Mutating a minibinder against an archaeal MoaD family protein

The target was the MoaD family protein from Candidatus Bathyarchaeota archaeon.

Target sequence: MSVRVRVLLHANFRETVGKREIIEEINSNSTLRDILDKLAQKYGRDFKQIVDPGTGAISLEFLVSINGRIMRDANVKLNNDDVLILSIPVGGG

Starting binder sequence: MNKKELLQNLKDIIVALSKIDDEEEAAELAKDFLEGLILRAIKNGIKISDKDADKIEEKILKKFSKFDFSKKLSKKLKKIFKDFFKKLKKKLK

In silico complex, binder last:
């Protein structure tokens, strides 16, 4: 059984993938960490840098959100039709 | 999700938007994030009175004014957020 997640790509993630949006189909009970690992395998290590492998914490330099909720922990379950946003908010501050 | 979490999610995206130099990228991110937020609020069955929505909007505009957005981007983001609150009042009353 699988779930389908819309991934909206912003900033450098869009440039790396070459698309504004992708659809990822993943196993049921997959977590945000699992989809980020899949994206790292597919598109490169830029996606691997988002999560601390020891803790599952999302690095503060990245914007990761699910359905309008900014995530700080990648150990959360994904549901079908979830909308994931990935960006690096970069600016002079 | 409750009113406090909604307000916090909105504050969080404003902080992220303040770090983005590209006006079109910031506007696009705001639209994507807010669309996800309202869909989650609908799914969770949250109810928000017009009075509460107006109070949240007032706080968001105040938070917004604390950052140095360009005049063009500020106008565009304010319109995007105004449209969000209009939709919030319609869908979650």
């Amino acid at each position: 059984m699988s779930v389908r997640v819309r991934v909206l790509l912003h900033a450098n993630f869009r440039e790396t993938v070459g698309k504004r949006e992708i659809i990822e189909e993943i196993n049921s009970n997959s977590t945000l960490r699992d989809i980020l690992d899949k994206l790292a395998q597919k598109y490169g290590r830029d996606f691997k840098q988002i999560v601390d492998p020891g803790t599952g914490a999302i690095s503060l330099e990245f914007l990761v959100s699910i359905n309008g909720r900014i995530m700080r922990d990648a150990n959360v379950k994904l549901n079908n039709d979830d909308v994931l946003i990935l960006s690096i908010p970069v600016g002079g501050g | 999700m409750n009113k406090k979490e909604l307000l916090q999610n909105l504050k969080d995206i404003i902080v992220a938007l303040s770090k983005i130099d590209d006006e079109e990228e910031a506007a696009e991110l705001a639209k994507d994030f807010l669309e996800g937020l309202i869909l989650r609020a609908i799914k969770n069955g949250i109810k928000i009175s017009d009075k509460d929505a107006d109070k949240i909007e007032e706080k968001i505009l105040k938070k917004f004014s604390k950052f140095d957005f360009s005049k063009k981007l500020s106008k565009k983001l304010k319109k995007i957020f105004k449209d969000f609150f209009k939709k919030l009042k319609k869908k979650l009353k």

All structures and outcomes here were computed rather than measured, and real binding may differ.

Carrying glutamate 25 to leucine and glutamate 28 to histidine, the binder was predicted to bind far worse than its parent, the starting design. In the parent's second helix, Glu25 hydrogen bonded to the backbone of target Ala11, while Glu28 lay against target His10 and formed salt bridges with Arg14 and Arg20. The mutant could not be placed reliably, perhaps because that basic patch had lost its acidic partners.

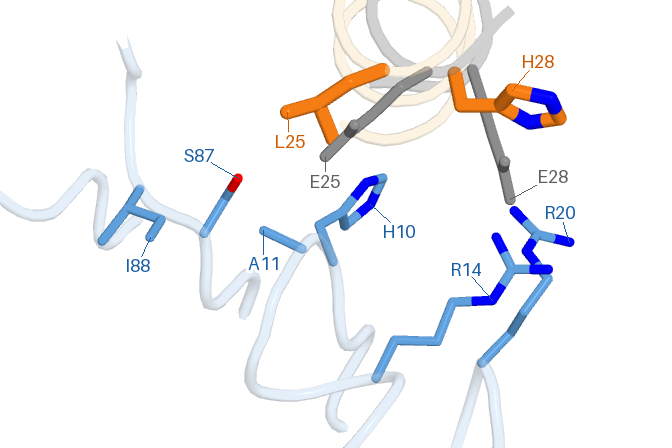
Glutamate 25 to leucine and glutamate 28 to histidine, with old side chains gray, new ones orange and target residues, including His10, Ala11, Arg14 and Arg20, blue. Here and below, any dashes link polar atoms that lie close in one sampled model; a bond that most other predictions lack is treated as absent in the text.

Predicted binding strength with asparagine 9 to leucine, isoleucine 13 to tyrosine and aspartate 21 to lysine was far below the parent's. Binder Asn9 and Ile13, in the first helix, had grazed the target around Gly68 and Ile70, and Asp21, in a loop, had brushed its tail. No dependable complex emerged, which such light contacts did not readily explain.

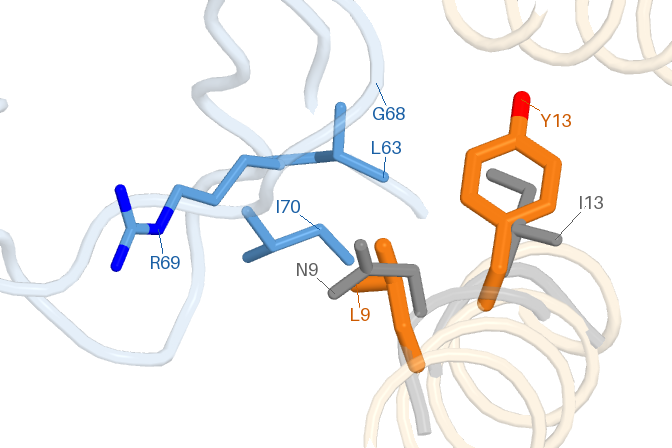
Asparagine 9 to leucine and isoleucine 13 to tyrosine, overlaid on the parent's pose near target Leu63, Gly68, Arg69 and Ile70.

The mutant with lysine 4 to glutamate, aspartate 21 to serine and alanine 30 to glycine showed much poorer modelled binding. Binder positions 4 and 30 had no lasting target contact, and Ser21 still skimmed the tail. Elsewhere, packing shifted toward target Leu63 and Ile85, and a backbone hydrogen bond to Gly91 disappeared. Glycine may have loosened the second helix.

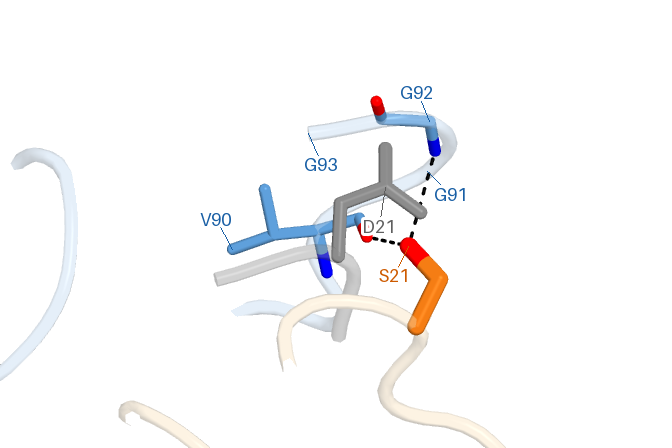
Aspartate 21 to serine beside target Val90 through Gly93.

With glycine 36 to alanine and isoleucine 46 to methionine, the binder was expected to bind better than the parent. In the second helix, Gly36 had hardly reached target Asn67 and Gly68, whereas Ala36 nestled against Asn67 and Val83. Binder Glu25 gained a hydrogen bond to target Ser87, and binder Arg40 lost one to the target's Gly68 backbone. The added methyl plausibly filled a gap and steadied the helix, though Met46, in a loop without steady target contact, could have contributed. This mutant became the parent.

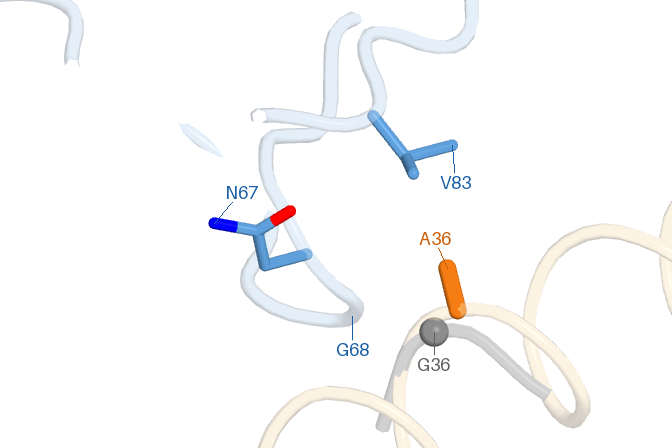
Glycine 36 to alanine beside target Asn67, Gly68 and Val83.

Computed binding strength with glutamate 28 to glutamine, alanine 36 to threonine and lysine 43 to tyrosine fell far below the new parent's. Binder Gln28 stayed against target His10 but lost the salt bridges to Arg14 and Arg20. Binder Thr36 kept its packing and added a hydrogen bond to the target's Gly68 backbone, while Tyr43 gave up faint contacts with target Asn80 and Asp81. The missing negative charge seemed the likeliest cause.

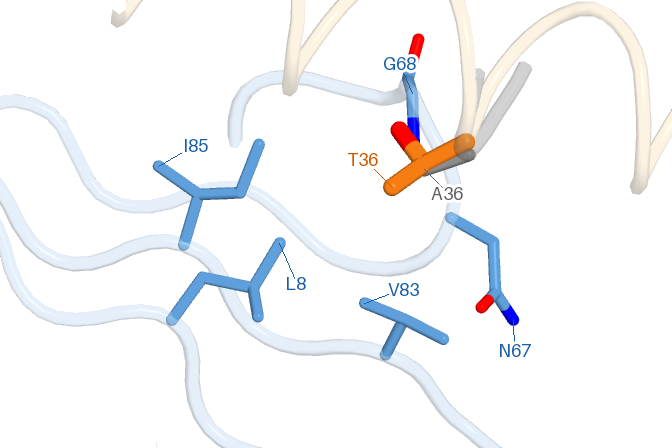
Alanine 36 to threonine near target Asn67, Gly68 and Val83.

The mutant with glutamate 5 to methionine and isoleucine 13 to valine showed poorer predicted binding. Binder Met5 lost a slight contact with target Arg69, and the shorter Val13 no longer reached target Leu63. Hydrogen bonds from binder Lys19 and Arg40 to the target backbone also vanished, suggesting a small change in seating.

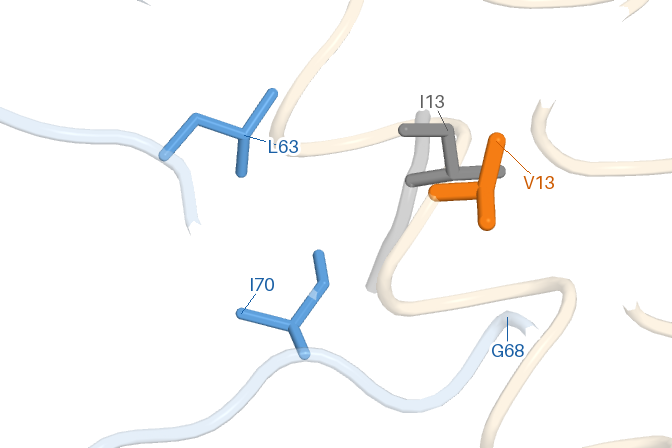
Isoleucine 13 to valine near target Leu63, Gly68 and Ile70.

Carrying asparagine 9 to arginine, leucine 29 to phenylalanine and aspartate 32 to tyrosine, the binder was modelled as binding far worse than the parent. In the second helix, Leu29 had rested on target His10 and Leu63. Binder Asp32 had touched target Leu8, hydrogen bonded to His10 and paired with Arg20. The mutant's placement was uncertain, possibly because two aromatic rings crowded this site and its charge pairing was gone.

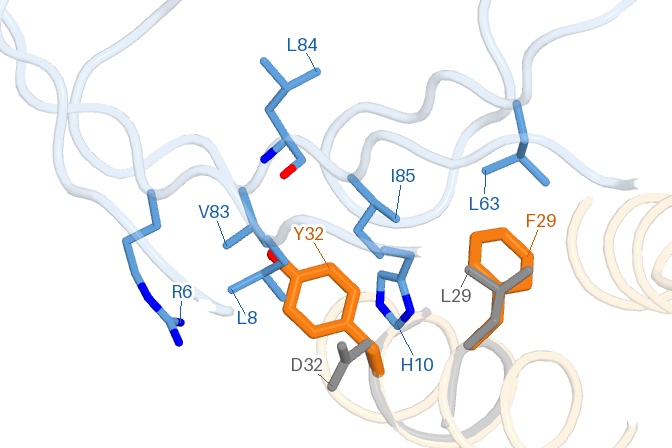
Aspartate 32 to tyrosine and leucine 29 to phenylalanine, overlaid on the parent's pose near target Leu8, His10 and Leu63.

Binding with glutamate 5 to isoleucine and aspartate 32 to proline was predicted to be far weaker than the parent's. No convincing bound arrangement appeared. Proline removed the carboxylate that had engaged target His10 and Arg20 and, having no backbone amide hydrogen, probably disturbed the helix too.

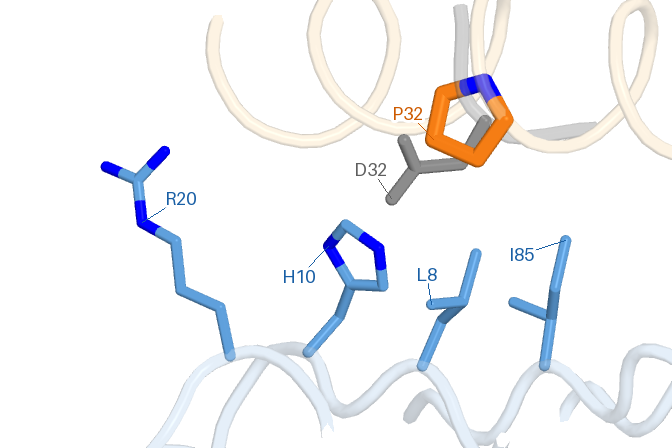
Aspartate 32 to proline near target Leu8, His10 and Arg20.

The mutant with glutamate 5 to alanine, aspartate 21 to glycine and glutamate 25 to aspartate showed essentially unchanged computed binding. Binder Ala5 and Gly21 lost marginal contacts, and the shorter Asp25 no longer hydrogen bonded to target His10 or Ser87. The backbone bond between binder Lys19 and target Gly91 went too, so these bonds appeared dispensable here. The parent was kept.

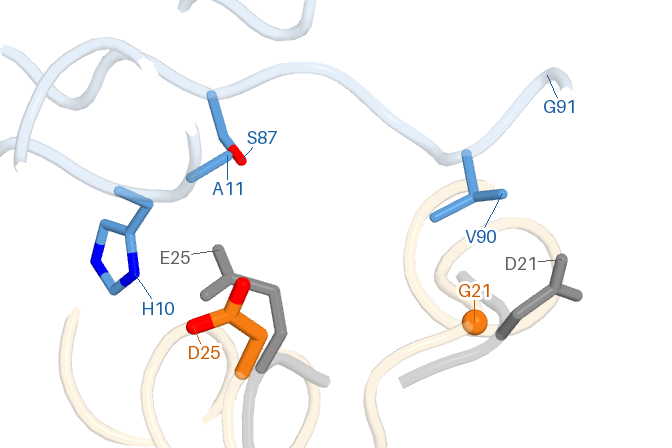
Glutamate 25 to aspartate and aspartate 21 to glycine near target His10, Ser87, Val90 and Gly91.

With lysine 19 to tyrosine, glutamate 25 to leucine and aspartate 32 to threonine, the binder was expected to bind far worse than the parent. It found no well-defined position on the target. Both acids had hydrogen bonded to target His10, and removing them together may have left that polar region poorly matched.

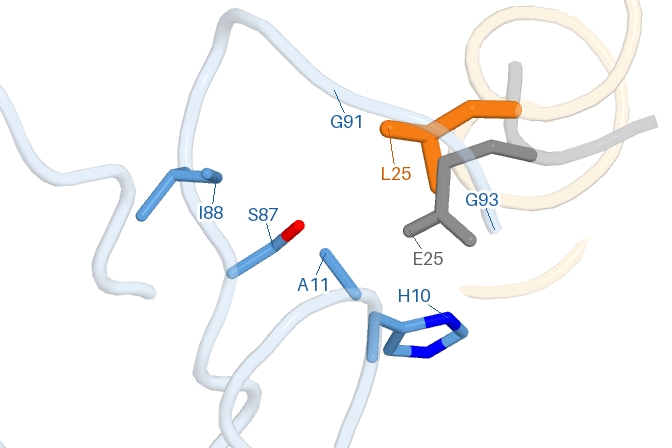
Glutamate 25 to leucine near target His10, Ala11 and Ser87.

Modelled binding strength with glutamate 5 to aspartate, phenylalanine 33 to valine and alanine 36 to asparagine was far lower than the parent's. Binder Phe33, in the second helix, had covered target Ser65, Gly68 and Ile70, whereas Val33 met Gly68 and Ile85. Binder Asp5 and Asn36 kept the same partners, but Arg40 lost its hydrogen bond to target Asn67. Valine and asparagine both suit helices poorly, which might have outweighed new contacts made by the first helix.

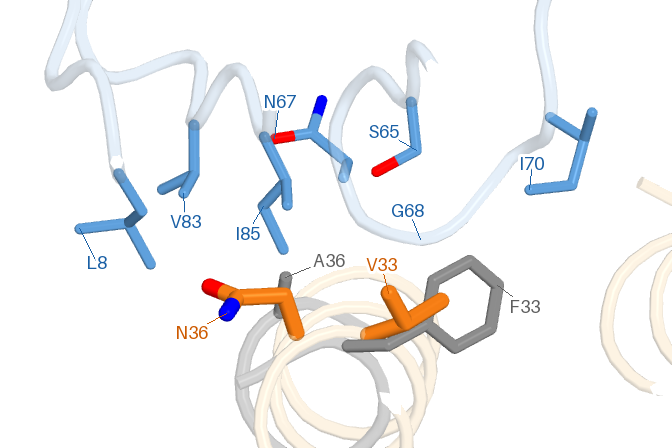
Phenylalanine 33 to valine and alanine 36 to asparagine near target Ser65, Asn67, Gly68, Val83 and Ile85.

The mutant with alanine 16 to glycine and lysine 19 to glutamine, both in the first helix, showed poorer predicted binding. Binder Gly16 lost light contacts with target Ile70 and Pro89, and Gln19 leaned on target Pro89 without the earlier backbone bond to Gly91. Losing a helix-favoring methyl beside a hydrophobic surface was one plausible cost.

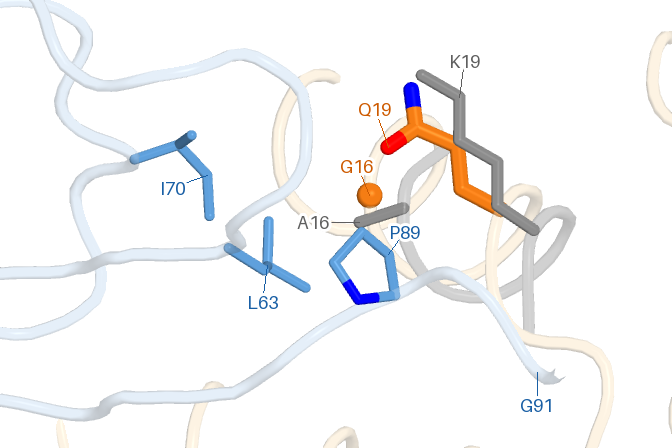
Lysine 19 to glutamine and alanine 16 to glycine near target Leu63, Ile70, Pro89 and Gly91.

Carrying glutamate 25 to leucine, arginine 40 to glutamine and lysine 47 to proline, the binder was predicted to bind worse than the parent. Binder Leu25 still touched target His10 but could not hydrogen bond through its side chain. Binder Gln40 bonded to target Asn67 and removed a positive charge near Arg69, while loop position 47 stayed off the interface. Easing that repulsion apparently did not make up for the other changes.

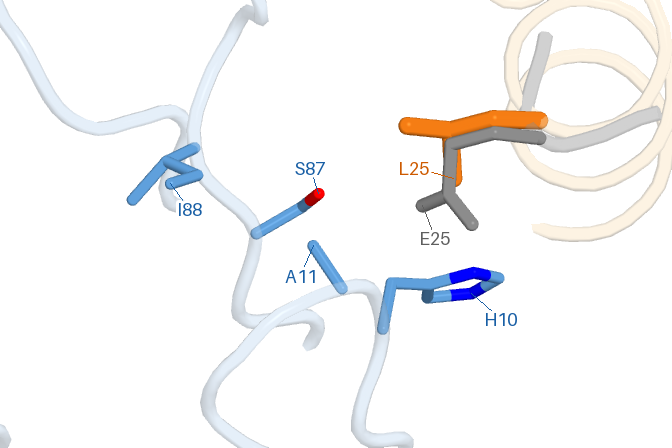
Glutamate 25 to leucine beside target His10, Ala11, Ser87 and Ile88.

Expected binding strength with isoleucine 13 to valine and lysine 19 to tyrosine was lower than the parent's. Binder Val13 again fell short of target Leu63, and Tyr19 only brushed target Pro89 through Gly91, without the backbone bond. Valine's second appearance in a weaker mutant hinted that isoleucine's extra carbon was useful.

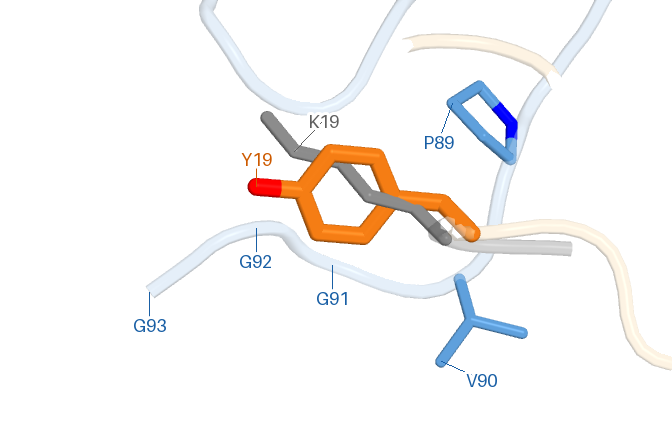
Lysine 19 to tyrosine beside target Pro89 through Gly93.

The mutant with aspartate 21 to tyrosine, aspartate 32 to arginine and arginine 40 to methionine showed much poorer computed binding. Its docking was too uncertain to assign contacts. Binder Arg32 would have put a positive charge beside target Arg20, and Met40 lacked the group that had hydrogen bonded to the target's Asn67 backbone.

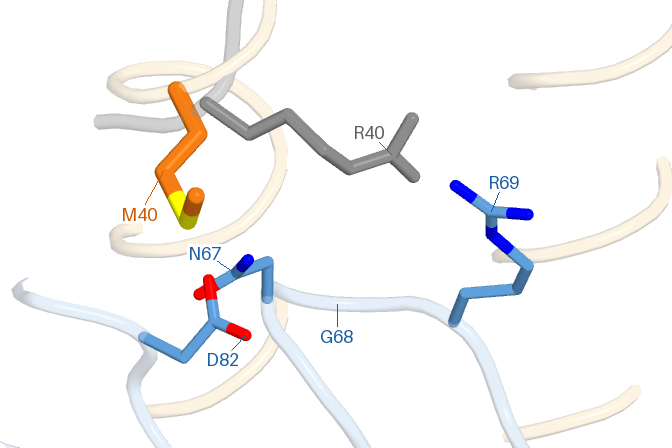
Arginine 40 to methionine, overlaid on the parent's pose near target Asn67, Gly68, Arg69 and Asp82.

With lysine 19 to histidine and phenylalanine 33 to serine, the binder was modelled as binding worse than the parent. Binder His19 sat loosely along the target's tail without the backbone bond, and Ser33 only grazed target Gly68 and Ile85. A small polar side chain probably left bare the surface that the ring had covered.

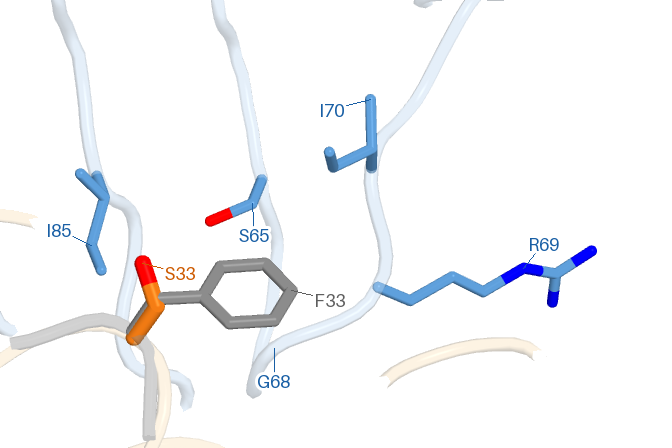
Phenylalanine 33 to serine near target Ser65, Gly68, Ile70 and Ile85.

Predicted binding strength with lysine 19 to glutamate, glutamate 28 to phenylalanine and aspartate 32 to alanine was far below the parent's. No trustworthy complex formed in the model. Both acids that had paired with the target's Arg14 and Arg20 patch were gone, and nonpolar replacements presumably could not stand in for them.

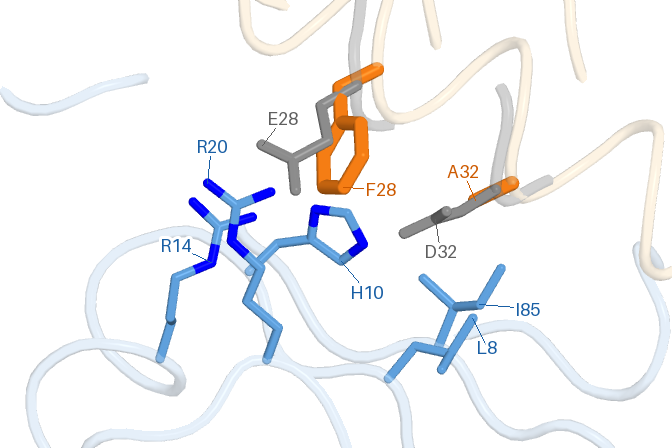
Aspartate 32 to alanine and glutamate 28 to phenylalanine near target His10, Arg14 and Arg20.

The mutant with alanine 16 to valine, aspartate 32 to glycine and phenylalanine 33 to serine showed far poorer modelled binding. Its position on the target was unresolved. Shrinking two neighbors in the second helix likely sacrificed both the polar bonds to target His10 and Arg20 and the packing around Ile70.

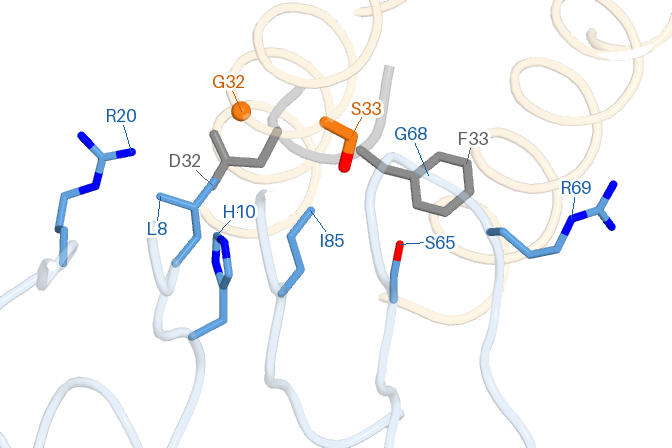
Phenylalanine 33 to serine and aspartate 32 to glycine near target His10, Arg20, Ser65 and Gly68.

Carrying asparagine 9 to arginine, isoleucine 20 to valine and phenylalanine 33 to leucine, the binder was predicted to bind better than the parent. Binder Leu33 settled on target Ile85 in place of Ser65, Gly68 and Ile70, and loop residue Val20 kept the contact with target Pro89. Binder Arg9 lay against target Arg69 despite their like charges, and binder Ala16 closed in on target Ile70. Hydrogen bonds to the target backbone at Gly91 and Asn67 were lost, so better packing was a plausible reason, though no single mutation could be credited. All three were kept.

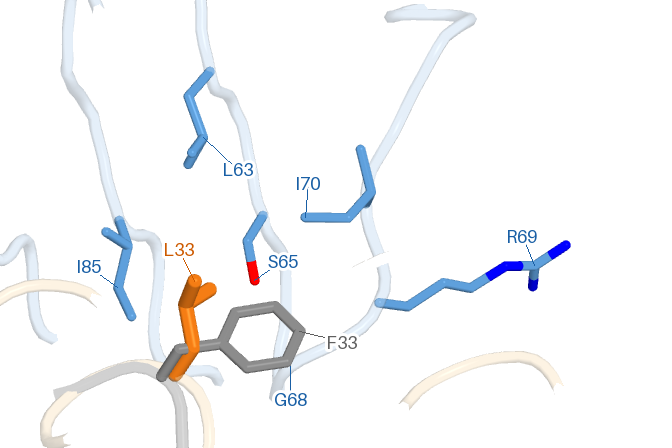
Phenylalanine 33 to leucine near target Ser65, Gly68, Ile70 and Ile85.

That mutant was the best design overall, with far better predicted binding than the start, from which it differed by Arg9, Val20, Leu33, Ala36 and Met46.

Final binder sequence: MNKKELLQRLKDIIVALSKVDDEEEAAELAKDLLEALILRAIKNGMKISDKDADKIEEKILKKFSKFDFSKKLSKKLKKIFKDFFKKLKKKLK

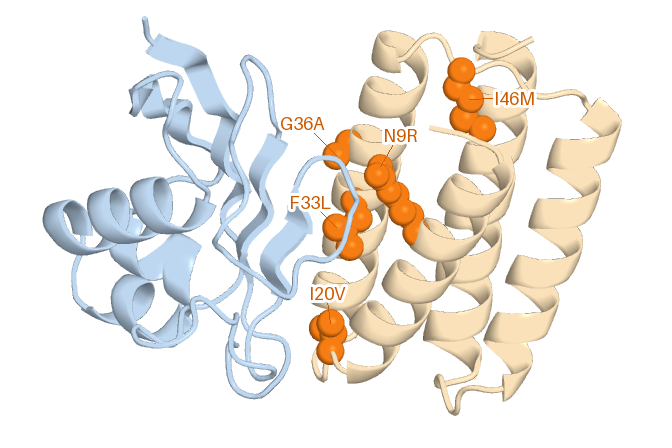
The final complex, with the target pale blue, the binder pale orange and side chains that differ from the start as orange spheres.

The predictions favored a second helix that presented acids to the target's His10, Arg14 and Arg20. Binder Glu28 and Asp32 stood out, since every mutant that replaced either fared far worse, although each carried other mutations too. Binder position 25 accepted glutamate or aspartate, while leucine there appeared only in poorer designs.

Beside those acids, the predictions favored nonpolar, helix-friendly side chains: binder Leu29 against target His10, Leu63 and Ser87, leucine or phenylalanine at binder position 33, and a small alanine at 36 against target Asn67 and Val83. Around the edge, binder Arg9, Asp12 and Ala16 covered target Arg69, Ile70 and Leu63, binder Val20 and Asp21 held target Pro89 through Gly91, and binder Arg40 and Lys43 met target Asn67 and Asn80.

With the caution that no mutation was tested alone, the predictions argued against removing or reversing the binder's negative charges at 28 and 32, putting glycine or proline into its helices, shrinking positions 13 or 33 to valine, and using serine at 33 or threonine or asparagine at 36.